# Designing a minibinder for a DUF2087 protein

The target is a DUF2087 domain-containing protein from Alphaproteobacteria.

Target sequence: MREKLKQWVLQAVDHRGGKASIVDVARHIWAEHEAELKSAGDLFYTWQYDMRWAAQKLRDDGILAIDRNRHWVRAR

Starting binder sequence: MSKKELEAVIEKALELLEAFDNGEDVDEKEIDETIDEVIAAKKNFKEWYDFLVPLLFQLKILRREVRSQ

Here is the predicted structure of the unmutated complex.
Amino acid sequence: MREKLKQWVLQAVDHRGGKASIVDVARHIWAEHEAELKSAGDLFYTWQYDMRWAAQKLRDDGILAIDRNRHWVRAR
Amino acid sequence: MSKKELEAVIEKALELLEAFDNGEDVDEKEIDETIDEVIAAKKNFKEWYDFLVPLLFQLKILRREVRSQ
Repeated sequence: MREKLKQWVLQAVDHRGGKASIVDVARHIWAEHEAELKSAGDLFYTWQYDMRWAAQKLRDDGILAIDRNRHWVRAR
Repeated sequence: MSKKELEAVIEKALELLEAFDNGEDVDEKEIDETIDEVIAAKKNFKEWYDFLVPLLFQLKILRREVRSQ
């Protein structure tokens, strides 16, 4: 499940042209995956934490970066 | 409450959660204030209810963690 959140974060960032605020990413994921999140049991309550975990892993791998305004930015 | 104010509340909430995840000190008073704002947002923006429920849940966990320190 958490690996799926990595893909959803990247999709959200890419939809916004390669740079998005945390709010924009959360909104995009909710808009695209609301039904799945609502039916996912514990994930309904944790998905925003899991989103932040996924973004951190993408940053660790050099795929995302964070800018001075706390926006997530494609690094590659 | 305007849409702009709603977005600011959501941003503040997520920033508090991220700050705590990064090991930063987070003020219990600011957590309480943000919880109150999210509760108000849930009442004023019905279409955001299901988005705000897990956000509120995470803030209450954060408050519990901070209080136990």

All structures and binding effects here are model predictions, not experimental findings.

## Helices 1 and 3 and the loop after helix 1

The starting binder is the first template. The first mutant combines L14M, E24D and F51W. L14, in helix 1, packs against target I22, and loop residue E24 grazes target R70. F51, in helix 3, lies against target A26, W30 and W47, with a backbone hydrogen bond to target Q48.

For these edits, predicted binding is lower, and the template stays. The model cannot place the mutant reliably. Tryptophan may overfill the F51 site, but the other edits could also be responsible.

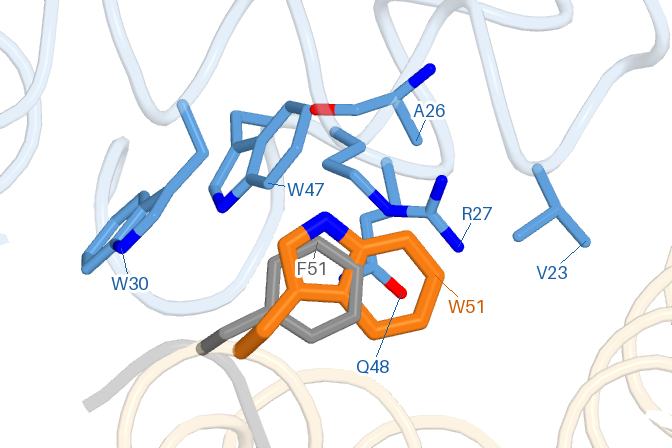
F51W near target A26, W30, W47 and Q48, with the old side chain gray, the new one orange and target residues blue. The close-ups each come from a single predicted structure, whose polar contacts are dashed; a bond that most other predictions lack is treated as absent in the text.

I10M changes a helix 1 residue that touches target V23. This mutant is predicted to bind more strongly than the template, and replaces it. M10 reaches both V23 and R27 of the target, while binder W48 gains target W30 and L55 gains a backbone hydrogen bond to target Q48. The longer, unbranched methionine probably spans this surface better.

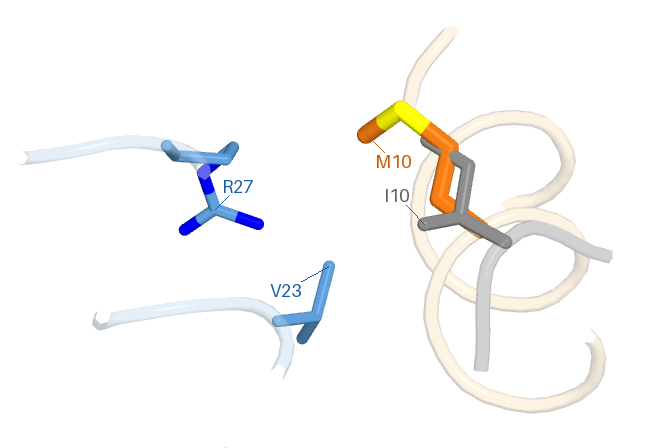
I10M beside target V23 and R27.

E7I replaces a helix 1 glutamate lying against target R27. Built from the template, this mutant is predicted to be much the weaker binder and is set aside. No dependable complex emerges. In this sequence context, the binder may rely on an acid near that arginine.

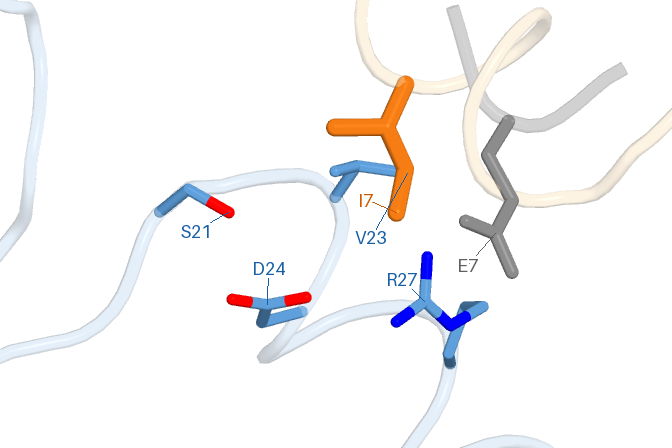
E7I laid onto the template's pose, near target V23 and R27.

W48I and L55Q both alter helix 3. W48 rests on target R27 and W30, and L55 contacts target Q48 through packing and a backbone hydrogen bond. With these edits, the complex is expected to form far less readily, so neither is kept. Its geometry is uncertain. Shrinking an aromatic and making a leucine polar could each cost hydrophobic packing.

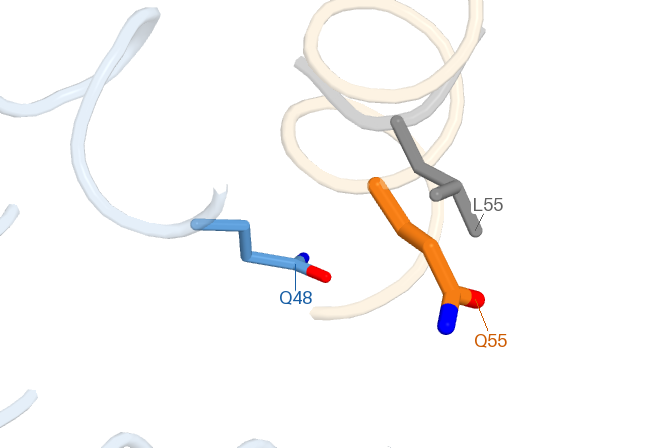
L55Q beside target Q48.

The next mutant pairs E24R, at the loop residue grazing target R70, with L55I, at the leucine against target Q48. Computed binding is lower, and the template stands. R24 puts a positive charge near R70, and I55 still packs but lacks the hydrogen bond. Binder E18 switches its salt bridge from target R59 to R70, and W48 loses target W30. Repulsion or altered helix packing could explain the decline.

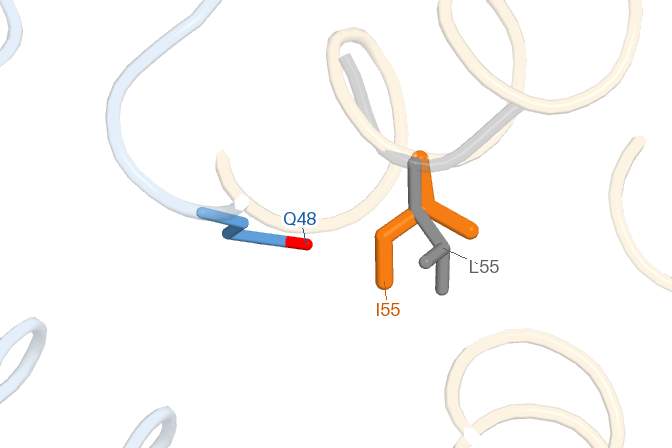
L55I beside target Q48.

L17K changes a helix 1 leucine that packs against target R52. The mutant is expected to bind more weakly and is dropped. The binder shifts: K17 meets target Y49, while E11 and L14 leave the target's I22–V23 patch. A positive charge beside R52 plausibly drives this rearrangement.

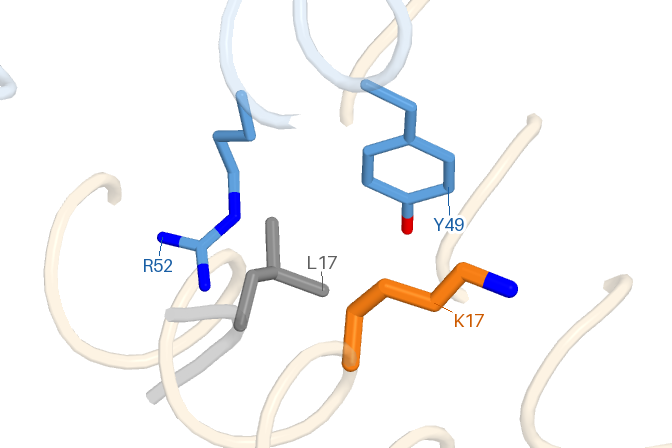
L17K near target Y49 and R52.

## The C-terminal end of helix 1

N22H replaces an asparagine that only brushes target Q56 and R59. This mutant is the stronger binder in the prediction and becomes the template. H22 hydrogen-bonds to target Q56, and binder Q58 gains a hydrogen bond to target Q48. The ring probably carries a polar group to a partner that asparagine scarcely reaches.

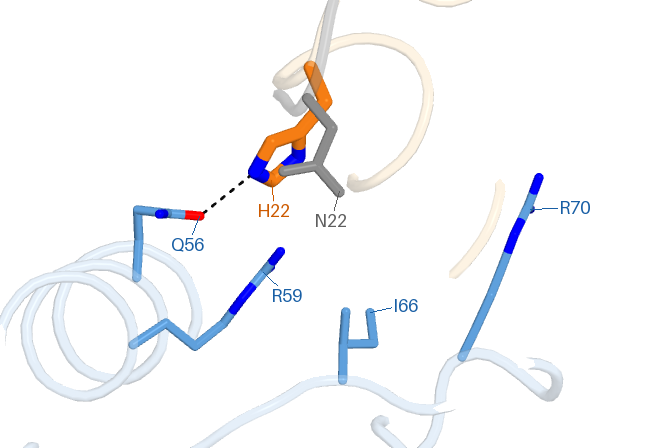
N22H near target Q56 and R59.

A19D places an acid where alanine lightly touches target R70. The complex is predicted to form about as readily, and the template is unchanged. D19 makes a salt bridge with R70, but binder E7 loses its packing on target R27. The changes may offset each other, and exposed salt bridges often yield little because water competes for both charges.

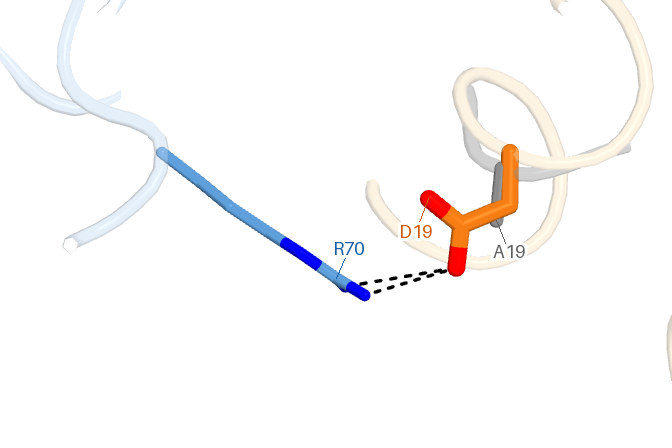
A19D beside target R70.

## Side chains along the two helices

E7R and E11K reverse two charges in helix 1. E7 packs and forms a salt bridge with target R27, while E11 lies against target V23. Predicted binding is far lower, and both edits are discarded. The model finds no convincing arrangement, perhaps because the added positive charges repel R27.

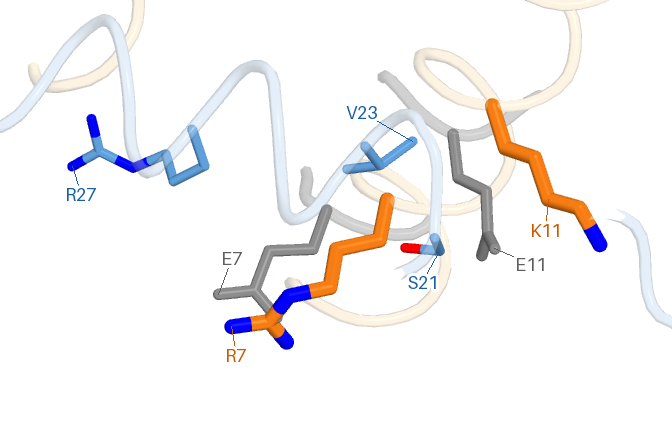
E7R and E11K near target V23 and R27.

The next mutant carries E18A and P54S. E18 touches target I22 and R52 and pairs with target R59; P54, in helix 3, sits against target F44 and Y45. The mutant is predicted to bind far more weakly and is not retained. Its placement is unresolved. Losing either the acid or proline's fit against the aromatic rings could be responsible.

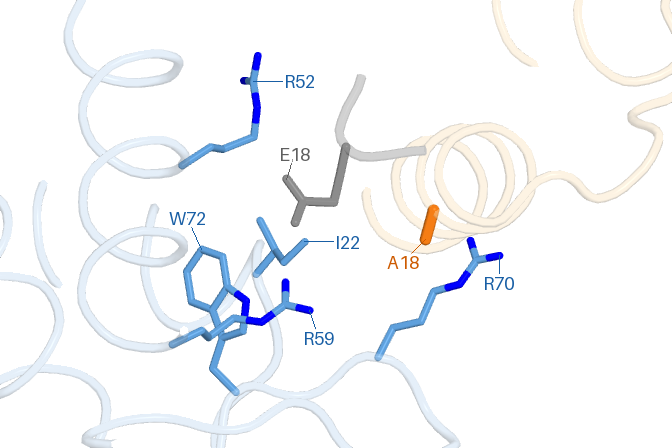
E18A laid onto the template's pose, near target I22, R52 and R59.

E11L changes only the glutamate against target V23. This mutant is computed to be much the weaker binder, so E11 stays. L11 still touches V23, and binder E7 loses its packing on target R27. These modest changes do not explain so large a drop.

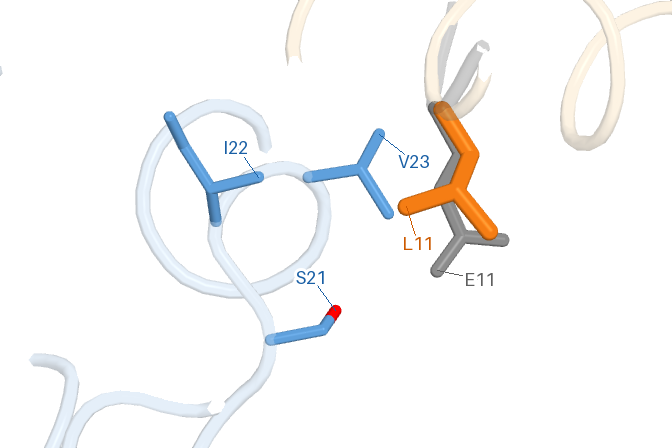
E11L near target I22 and V23.

Q58D alters a helix 3 glutamine that hydrogen-bonds to target Q48 and R52. The complex is expected to form far less readily, and the edit is dropped. No reliable structure results. An acid should suit R52, but aspartate is one carbon shorter than glutamine and may not reach it.

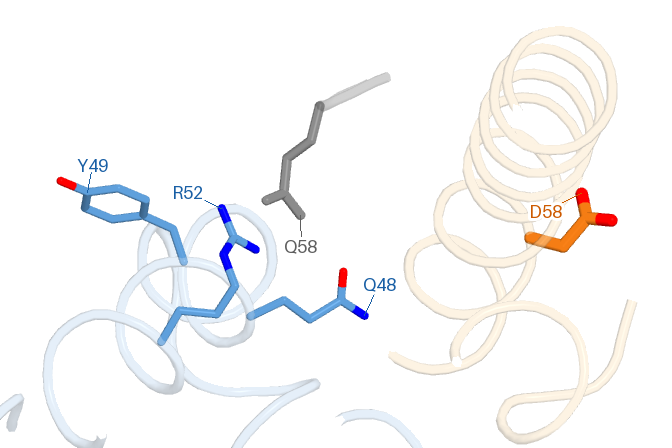
Q58D laid onto the template's pose, near target Q48 and R52.

E11I and L17Y change the helix 1 residues against target V23 and R52, respectively. Modelled binding is far lower, with no trustworthy placement, and the template remains. Tyrosine may crowd R52, although the result for E11L suggests that losing E11 could suffice.

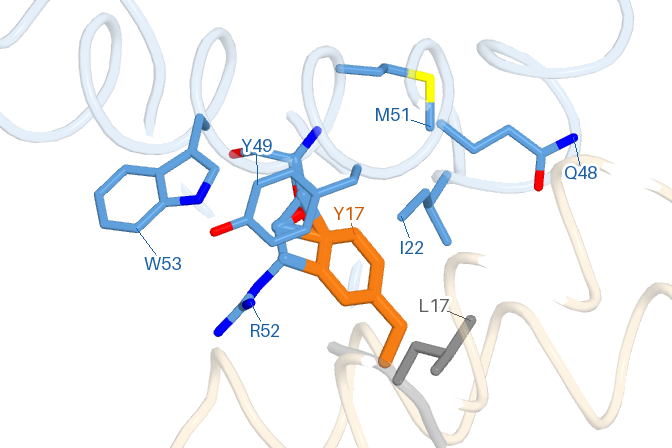
L17Y near target Y49 and R52.

E15R replaces a helix 1 acid at the fringe of target R70, and Q58L replaces the hydrogen-bonding partner of target Q48 and R52. This mutant is expected to bind far more weakly and is left behind. The model cannot settle on a complex. Arginine could repel R70, and leucine's side chain cannot hydrogen-bond, but the two effects are not separated.

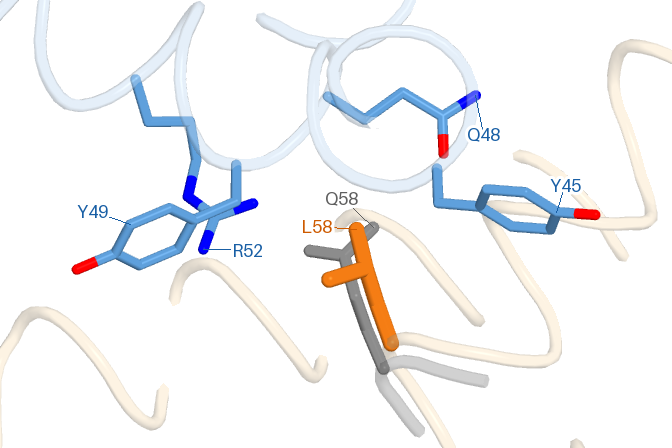
Q58L near target Q48 and R52.

## Around target R52

E18D shortens the acid that touches target I22 and R52 and pairs with target R59. It comes with E65A, at a helix 3 position without steady target contact. The mutant is predicted to be the stronger binder and becomes the template. D18 retains only the I22 contact, and A65 stays clear of the target. The contacts do not explain the gain, and neither edit can take the credit alone.

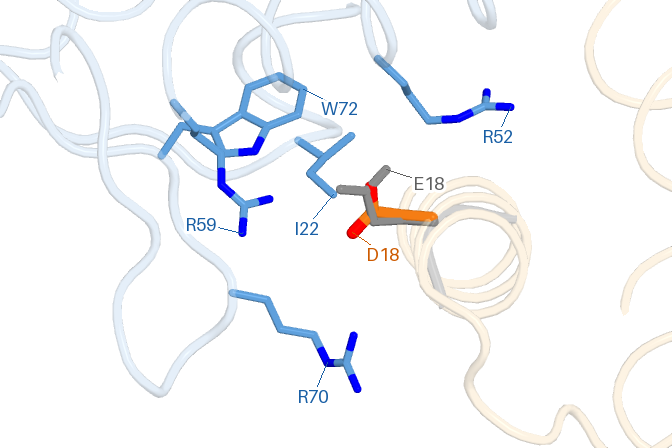
E18D near target I22, R52 and R59.

F57I and Q58E change neighbors in helix 3. F57 has no steady contact in this template, while Q58 hydrogen-bonds to target Q48 and R52. The complex is expected to form more readily, and both edits are carried forward. I57 packs against target Y45, and E58 touches target Y49 and forms a salt bridge with R52, though binder L55 loses its hydrogen bond. Unlike aspartate, glutamate keeps glutamine's reach, which probably lets its charge count. I57 may contribute too.

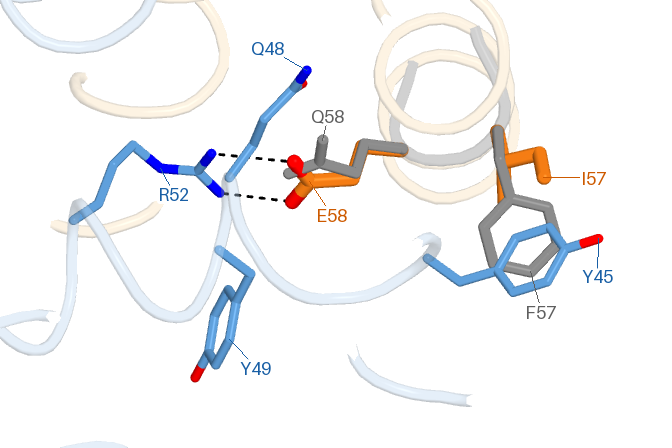
F57I and Q58E near target Y45, Y49 and R52.

A13G and L17A trim helix 1. A13 makes no steady contact, and L17 rests on target R52. Predicted binding is about steady, so the template stays. A17 hardly reaches R52, and binder H22 loses a hydrogen bond to target R59, but L14 gains target Q48 and D18 gains R52. These neighbors may compensate, suggesting that bulk at position 17 is dispensable.

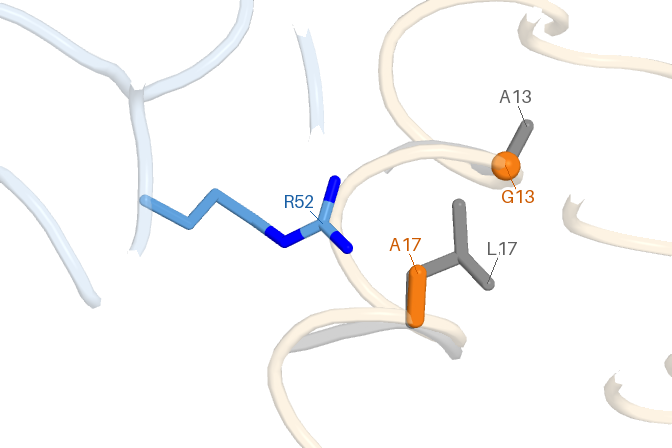
L17A and A13G, shown with target R52.

## Helix 1 between target R27 and R70

E7I, K12R and A19D are combined in one mutant. E7 packs and pairs with target R27, K12 has no steady contact, and A19 skims target R70. The mutant is predicted to bind more strongly, and all three edits are kept. I7 packs against target V23 and R27, M10 gains V23, D19 forms a salt bridge with R70, and R12 makes no steady contact. Binder D18, H22 and E24 lose contacts with target I22, R59 and R70, respectively, and binder K3 approaches R27's like charge.

Alone in earlier templates, E7I was strongly unfavorable and A19D neutral. Perhaps the acids added since then hold the binder well enough for position 7 to trade charge for packing, but no mutant isolates the cause.

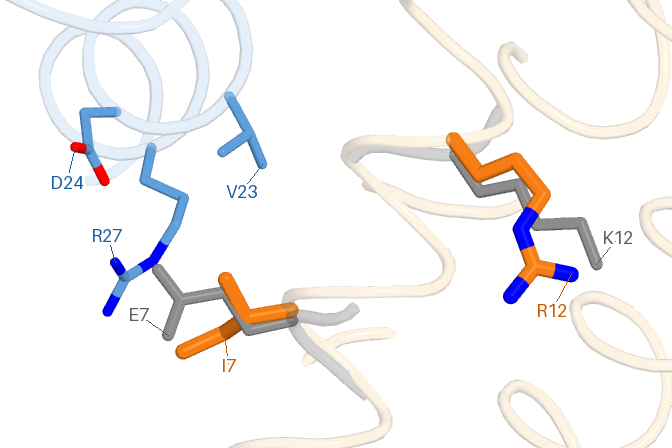
E7I and K12R, shown with target V23 and R27.

## What the target wants

This last mutant is the best overall, with a confidently modelled interface and far stronger predicted binding than the start. It carries E7I, I10M, K12R, E18D, A19D, N22H, F57I, Q58E and E65A.

Final binder sequence: MSKKELIAVMERALELLDDFDHGEDVDEKEIDETIDEVIAAKKNFKEWYDFLVPLLIELKILRRAVRSQ

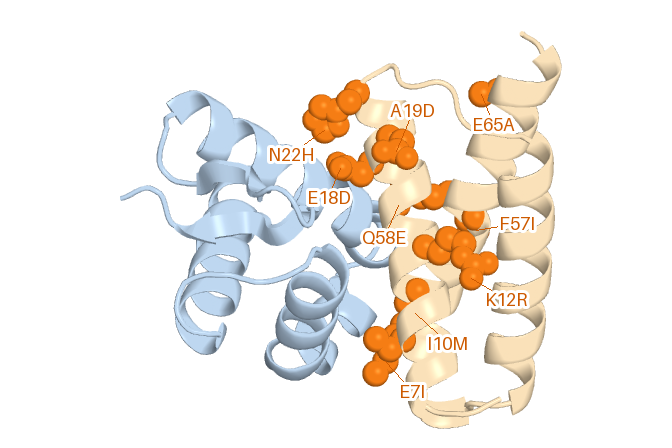
The final complex, with the target pale blue, the binder pale orange and side chains that differ from the start as orange spheres.

The predictions favor hydrophobic packing flanked by acids. In helix 1, I7, M10 and L14 cover target I22, V23 and R27, though isoleucine at 7 is favored only in the later context. In helix 3, W48 and F51 meet the target surface around W30, while V53, P54 and I57 cover target F44 and Y45. These helix 3 positions are not tested singly.

The target's positive charges are matched by binder acids: D18 and D19 for R70, D21 and E58 for R52, and D50 for K38. Position 58 appears to need a polar side chain of glutamate's length, and histidine at 22 supplies a hydrogen bond to target Q56.

The predictions favor keeping E11, even though its neighbor on the target is hydrophobic. They disfavor lysine at 17, aspartate at 58 and, on the evidence of combined edits, more positive charge facing the target's arginines.